Nanobody substitutions against a Spirochaetaceae coiled coil domain-containing protein

The starting design is a 112-residue nanobody modelled against a coiled coil domain-containing protein from Spirochaetaceae, possibly one domain of it. All structures and binding effects here are computed, and none is measured.

Target sequence: MATREEFIQKLKTKLDDWNANIDELEAQLHKVEEGSREKLQTQIQELKKKRDEARSDLHRVQSASAEAFEDMRDGLELAWDSVSEAFRSALHRFLD

Starting nanobody sequence: EVQLVESGGGLVQAGGSLRLSCVASGINADLLYAAWYRQPPGNERDWVATIIKSRPTYADSVKGRFTVSRDNAKNTLYLQMNSLEPEDTATYYCWDGINLIWGQGTLVTVSS

Predicted complex (target, then binder):
Amino acid sequence: MATREEFIQKLKTKLDDWNANIDELEAQLHKVEEGSREKLQTQIQELKKKRDEARSDLHRVQSASAEAFEDMRDGLELAWDSVSEAFRSALHRFLD
Amino acid sequence: EVQLVESGGGLVQAGGSLRLSCVASGINADLLYAAWYRQPPGNERDWVATIIKSRPTYADSVKGRFTVSRDNAKNTLYLQMNSLEPEDTATYYCWDGINLIWGQGTLVTVSS
């Protein structure tokens, strides 16, 4: 089991990666062919919502008591894995 | 996990050609939304080309000289670079826009 500090650092790193990914996708809006731009913009907005939810989860973990942290740990890992899958799924919908 | 490995870089004289390859491996490695970037020595990473399915777009500086393509059977993205100039010297990176990952890069050096 990772320590609480290791878990928090893992989440911060994932959040930083997601922020960087969103920034790159926004930079791509003018680099994709014109017919794809609206769909990409829509998926970027969905990803931003998921990122904001993940950020809120990080803040809850950072302020949690030791007992509350242990209760939420497994649920948060599942939620954050789900966010990673949501990124991929949203980008696949972009290609539809 | 999806991984990208670029290859095909090397030293070439101005006016020459190179073809870069980016091989994707792993679950869901299809490169249907992918791009090439380059980072000249001491400079920031610059966009080169993007491809969505069969629809490419190019930076103005490479239009007419570079062609991006994909071989779906091999999960490989290509960058054909013709009429190379010393200003094309850079480390070239492949980017997968679905899995949001970068390759480690391949160095292209164009001598005058």

Numbering is sequential along each chain and follows no antibody scheme. The nanobody sits across two helical stretches of the target, around Asn21 to Lys31 and Phe87 to Leu95, and reaches the loop at Val32 and Glu33. All three CDRs take part, along with framework residues Tyr37, Trp47 and Trp102. Each candidate carries a substitution in the binder and is compared with the parent sequence, the best design up to that point.

The first candidate is p.Tyr33Phe in CDR1, where the tyrosine rests against target Gln28 and Phe94. The bottom line on this substitution is improved predicted binding, and it enters the parent sequence. Phe33 keeps both contacts and adds target Leu25, Val32 and Leu40. Without the hydroxyl, the ring probably settles more easily among these nonpolar side chains.

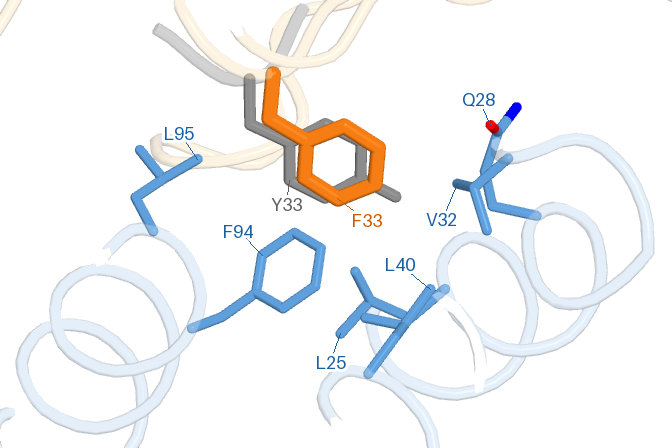
The p.Tyr33Phe site, with the old side chain in gray, the new one in orange, and target Leu25, Gln28, Val32, Leu40 and Phe94 in blue. In every panel, a dashed line is a polar contact in that particular model; the description keeps to bonds found in a majority of the models.

In CDR2, p.Ile52Val shortens a side chain that touches target Val32 and Phe94. Under this substitution, predicted affinity moves upward, and Val52 joins Phe33 in the parent sequence. Valine keeps the same partners, while binder Trp95 gains a hydrogen bond to target Glu24. The smaller residue may let the surfaces seat better, though its own contacts do not explain the gain.

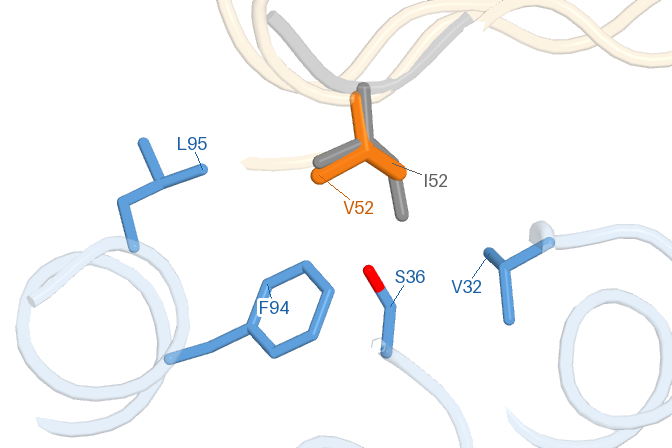
The p.Ile52Val site beside target Val32, Ser36, Phe94 and Leu95.

The substitution p.Ile98Lys replaces a CDR3 residue lying against target Leu91, His92 and Leu95. This variant's predicted affinity decreases sharply, and the parent sequence stands. No reliable binding pose emerges, so new contacts cannot be assigned. A charged amine is probably costly to bury on this largely nonpolar patch.

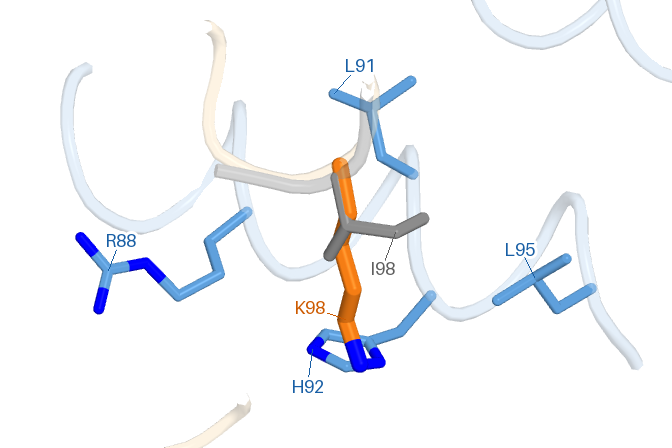
The p.Ile98Lys variant laid onto the parent pose, near target Arg88, Leu91, His92 and Leu95.

Next is p.Arg55Phe in CDR2. The arginine lies against target Glu33, forms a salt bridge with it and hydrogen bonds to target Ser36. The bottom line is much poorer predicted binding, so Arg55 stays. The nanobody adopts a different pose, with Phe55 against target Lys31. Phenylalanine offers neither charge nor side-chain hydrogen bonding, which likely removes an anchor at the acidic loop residue.

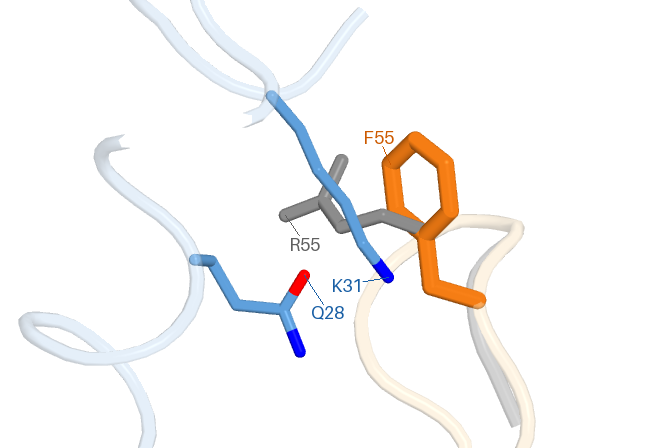
The p.Arg55Phe site near target Gln28 and Lys31, with the parent laid onto the variant's pose.

Also in CDR2, p.Thr50Glu replaces a threonine that hydrogen bonds to target Gln28 and fits against Gln28 and Val32. Under this substitution, computed affinity moves steeply downward, and the candidate is set aside. The nanobody cannot be placed with confidence. Glutamate may be too long for this space, and its charge may be hard to accommodate.

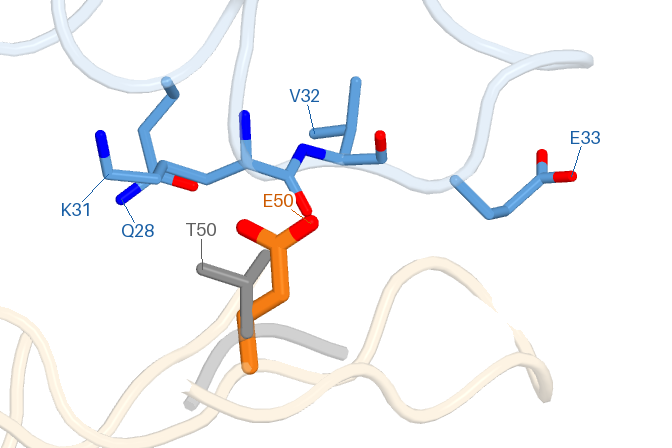
The p.Thr50Glu variant laid onto the parent pose, with target Gln28, Lys31, Val32 and Glu33.

The candidate p.Leu100Phe enlarges a CDR3 residue that contacts target Asn21, Leu25, Phe87 and Leu91. Its predicted affinity is roughly maintained, and the parent sequence keeps leucine. Phe100 reaches the same residues, but packing is lost between binder Trp95 and target Leu25, and between binder Trp102 and target Glu24. The site appears to accept a larger hydrophobic group at some expense to its neighbours.

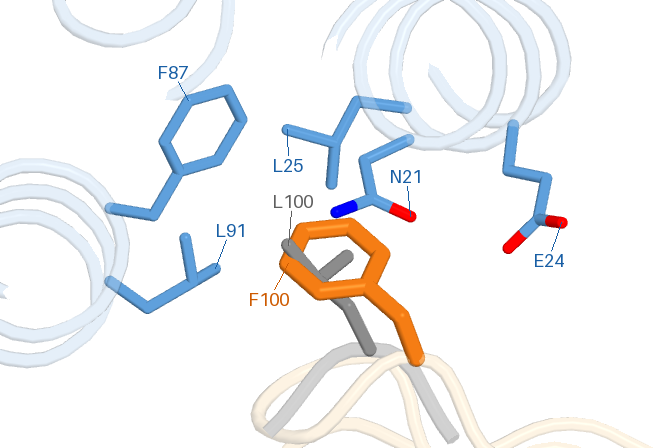
The p.Leu100Phe site among target Asn21, Glu24, Leu25, Phe87 and Leu91.

Back in CDR1, p.Phe33Leu replaces the ring that touches target Leu25, Gln28, Val32, Leu40 and Phe94. The result is far poorer modelled binding, and Phe33 is retained. Leu33 reaches only target Phe94, and binder Trp95 loses its hydrogen bond to target Glu24. Hydrophobicity alone seems insufficient here, since spanning both helical stretches probably takes the size and flat shape of a ring.

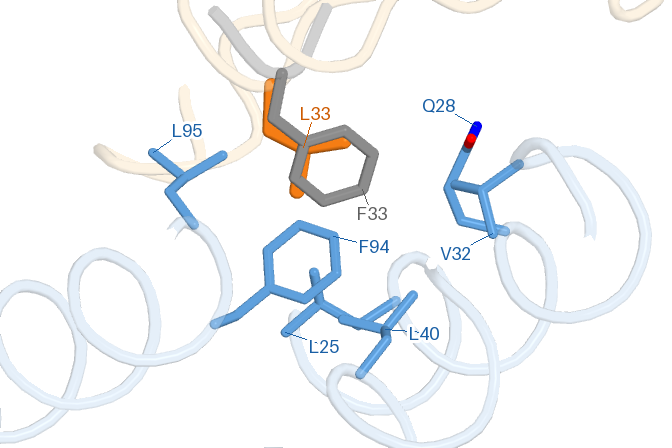
The p.Phe33Leu site with target Leu25, Gln28, Val32, Leu40 and Phe94.

The substitution p.Asn99Arg alters a CDR3 residue that only grazes target Arg88. Under it, predicted affinity hardly moves, and the parent sequence is unchanged. Arg99 makes no consistent contact with the target. It can probably stay in solvent, which would explain why a positive charge is tolerated near a target arginine.

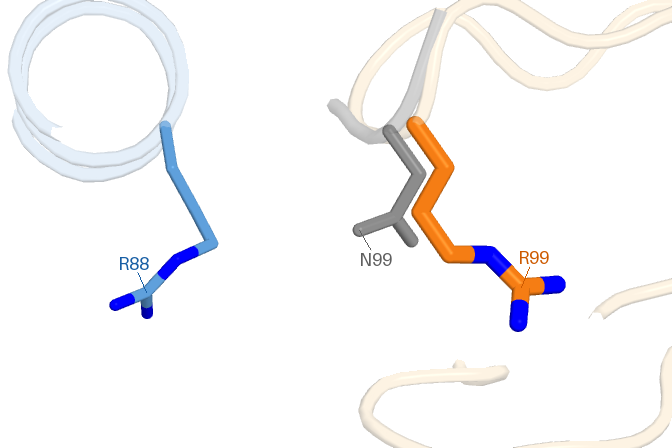
The p.Asn99Arg site near target Arg88.

With p.Trp95Ser, a small polar residue replaces the CDR3 tryptophan that lies across target Glu24, Leu25 and Gln28 and hydrogen bonds to Glu24. The variant's computed affinity decreases greatly, so Trp95 stays. The prediction settles on no dependable pose. Serine presumably cannot replace the broad surface of the indole or reach its hydrogen-bond partner.

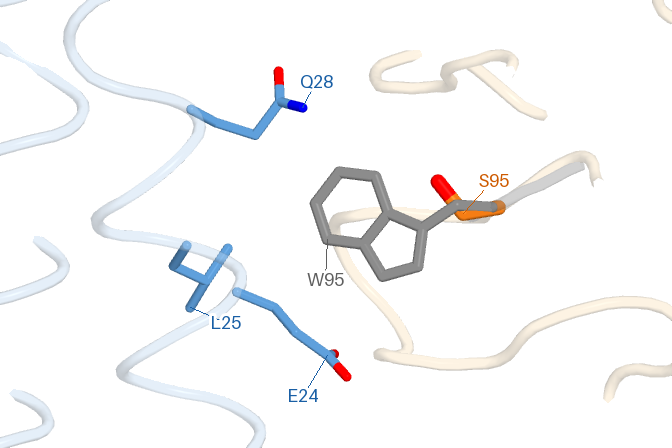
The p.Trp95Ser variant laid onto the parent pose, beside target Glu24, Leu25 and Gln28.

In CDR1, p.Asn28Tyr changes a residue that just brushes target His92 in the parent sequence. The bottom line is essentially unaffected predicted binding, and the substitution is not carried forward. Tyr28 leans against target Arg88, a contact that may be too peripheral to add much.

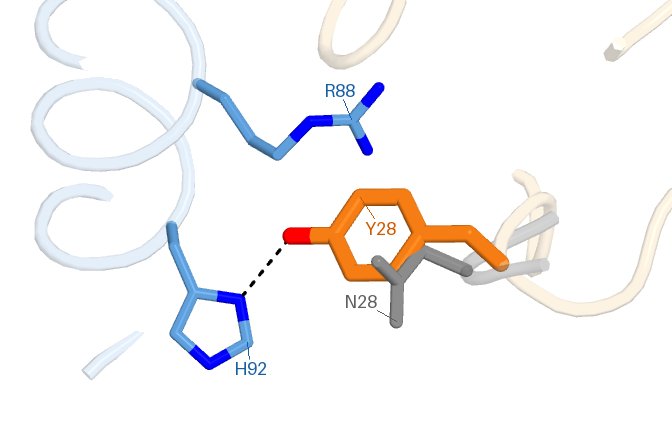
The p.Asn28Tyr site with target Arg88 and His92.

The candidate p.Arg55Lys puts another basic residue in place of the arginine that pairs with target Glu33 and hydrogen bonds to Ser36. Under this substitution, modelled affinity stays about level, and Arg55 remains. Lys55 still lies against target Glu33, although the salt bridge and hydrogen bond are no longer seen. Set beside the phenylalanine result, this suggests that a flexible, positive side chain matters more than those particular bonds.

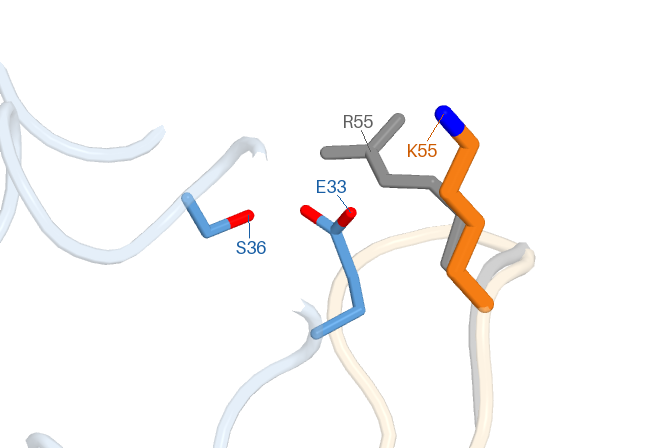
The p.Arg55Lys site beside target Glu33 and Ser36.

Nearby in CDR2, p.Thr57Asp replaces a threonine that hydrogen bonds to the backbone of target Lys31 and touches Glu33. This variant's predicted affinity decreases substantially, and it is dropped. Asp57 contacts target Lys31 and forms a salt bridge with it. Binder Asn28 now touches target Arg88, and binder Asp30 and Tyr37 gain hydrogen bonds to target His92 and Glu24, respectively. However, binder Phe33 loses target Phe94, and binder Thr50 and Val52 both lose target Val32. The new charge, perhaps repelled by target Glu33, seems to trade central packing for less useful polar contacts.

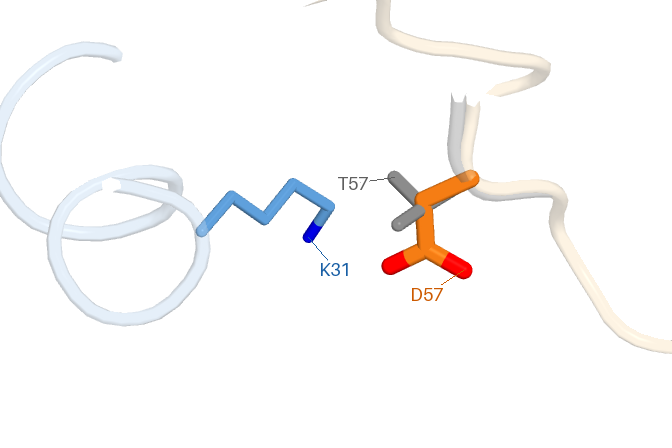
The p.Thr57Asp site near target Lys31, with the parent laid onto the variant's pose.

The substitution p.Leu100Lys revisits the leucine that sits among target Asn21, Leu25, Phe87 and Leu91. The outcome is much poorer predicted binding, and Leu100 is kept. The nanobody docks differently, with Lys100 touching target Glu53, forming a salt bridge with target Asp57 and lying near the like charge of target Arg60. The original site accepts leucine or phenylalanine but probably disfavors a buried charge.

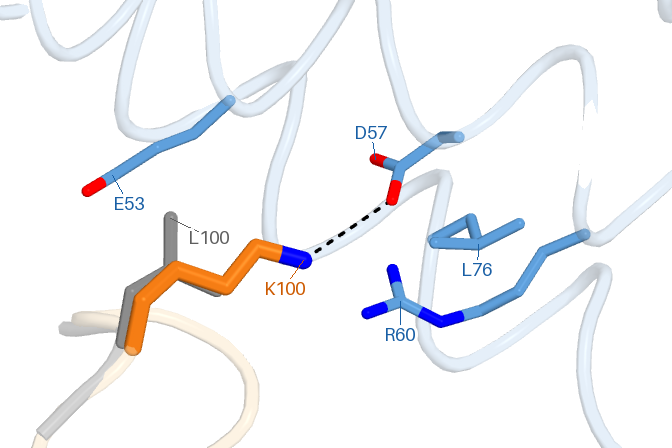
The p.Leu100Lys site near target Glu53, Asp57, Arg60 and Leu76, with the parent laid onto the variant's pose.

Next, p.Phe33Tyr restores the starting residue, now alongside binder Val52, where phenylalanine contacts target Leu25, Gln28, Val32, Leu40 and Phe94. Under this substitution, predicted affinity moves downward, and Phe33 stays. Tyr33 hydrogen bonds to target Gln28 and touches Gln28, Val32 and Phe94, but no longer Leu25 or Leu40. Target Glu24 gains a hydrogen bond from binder Tyr37 and loses those from binder Trp95 and Trp102. The hydroxyl's bond apparently does not repay the lost nonpolar fit.

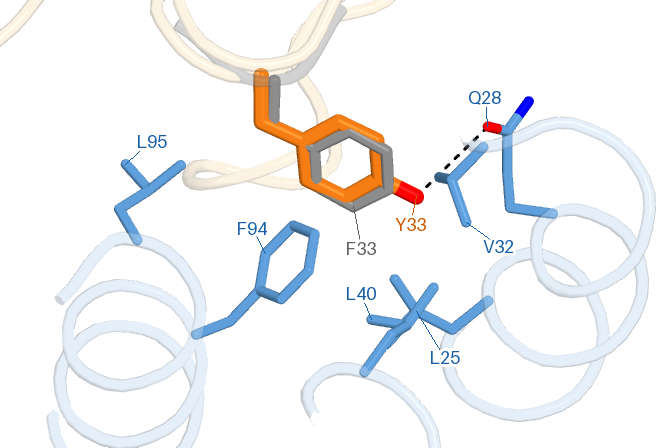
The p.Phe33Tyr site among target Leu25, Gln28, Val32, Leu40 and Phe94.

In CDR3, p.Gly97Ala adds a methyl group to a residue in slight contact with target Leu25 and Leu91. The variant's modelled affinity decreases sharply, and glycine is retained. Ala97 makes the same faint contacts, so these do not explain the result. Elsewhere, binder Thr50 loses target Val32, and target Glu24 again exchanges its hydrogen bonds with binder Trp95 and Trp102 for one with Tyr37. Glycine may permit a loop shape or close approach that alanine disturbs.

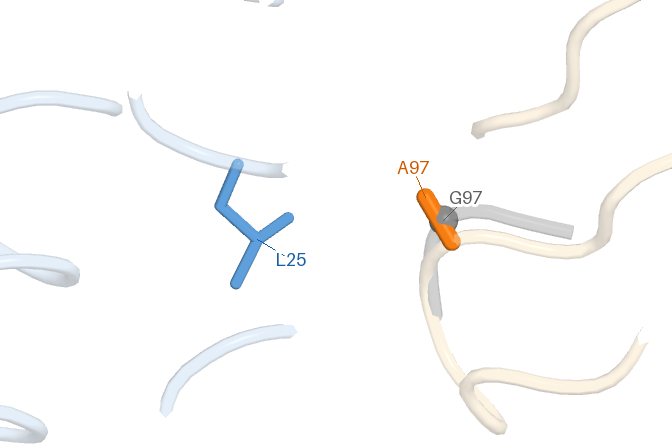
The p.Gly97Ala site beside target Leu25.

The candidate p.Trp95Tyr puts a different aromatic residue where tryptophan covers target Glu24, Leu25 and Gln28 and donates a hydrogen bond to Glu24. The bottom line is far poorer computed binding, and the parent sequence stands. The pose changes, with Tyr95 hydrogen bonding to target Asp17 and Asn21. Together with the serine result, this suggests a need for the particular shape and donor position of the indole.

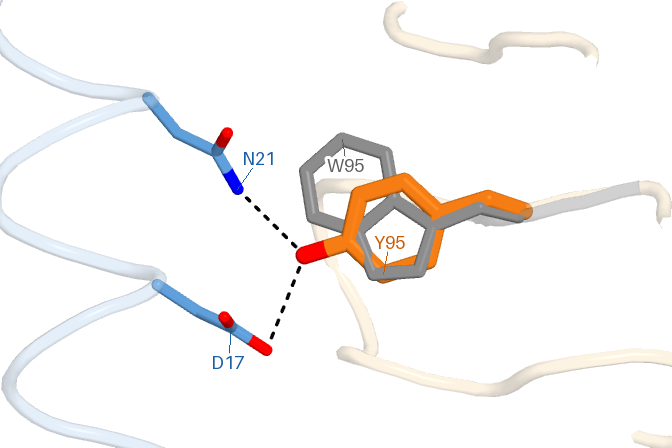
The p.Trp95Tyr site near target Asp17 and Asn21, with the parent laid onto the variant's pose.

The substitution p.Asn28Asp places a negative charge on the CDR1 residue that lightly touches target His92. Under it, predicted affinity does not move appreciably, and Asn28 remains. Asp28 forms a salt bridge with target Arg88. At the rim of the interface, competition from water probably leaves little net gain from such a pair.

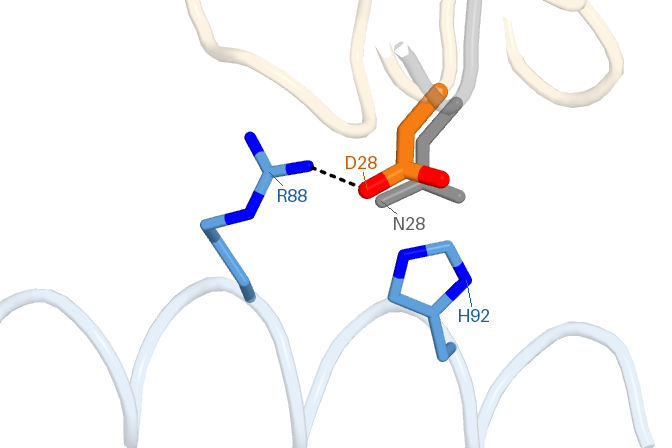
The p.Asn28Asp site with target Arg88 and His92.

The best design overall is p.Tyr33Phe/p.Ile52Val. Its predicted binding is far better than that of the starting design, and its interface is modelled with confidence.

Final nanobody sequence: EVQLVESGGGLVQAGGSLRLSCVASGINADLLFAAWYRQPPGNERDWVATIVKSRPTYADSVKGRFTVSRDNAKNTLYLQMNSLEPEDTATYYCWDGINLIWGQGTLVTVSS

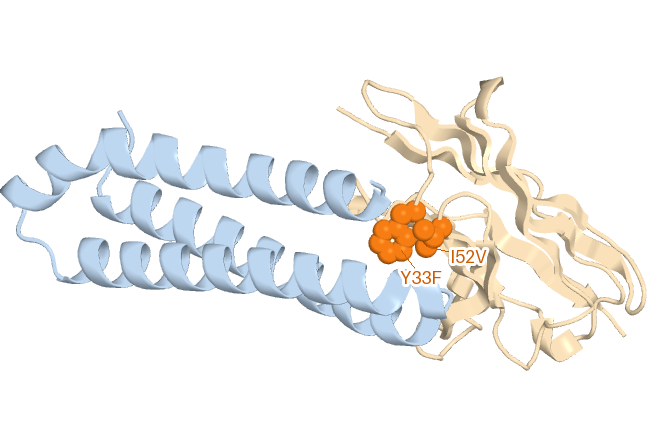
The whole final complex, with the target in pale blue, the binder in pale orange, and binder Phe33 and Val52 as orange spheres.

The predictions favor a binder that fits closely over the target's nonpolar surface at Leu25, Val32, Leu40, Phe87, Leu91, Phe94 and Leu95. Binder position 33 does best with phenylalanine, ahead of tyrosine and far ahead of leucine, and position 52 prefers valine to isoleucine. In CDR3, the favored residues are tryptophan at 95, glycine at 97, isoleucine at 98, and leucine or phenylalanine at 100.

Around that core, the modelled interface uses binder Trp95 and Trp102 to hydrogen bond to target Glu24, and binder Tyr37 and Thr50 to do the same with target Gln28. Binder Thr57 and Lys53 bond to the target backbone at Lys31 and Leu95, respectively. Either arginine or lysine at binder position 55 suits target Glu33.

On the binder, the predictions argue against lysine at 98 or 100, acidic replacements for the threonines at 50 and 57, phenylalanine at 55, and disturbing Trp95 or Gly97. Positions 28 and 99 tolerate the substitutions tried but gain nothing from them. Against this target, preserving the central packing is expected to matter more than adding a salt bridge or hydrogen bond.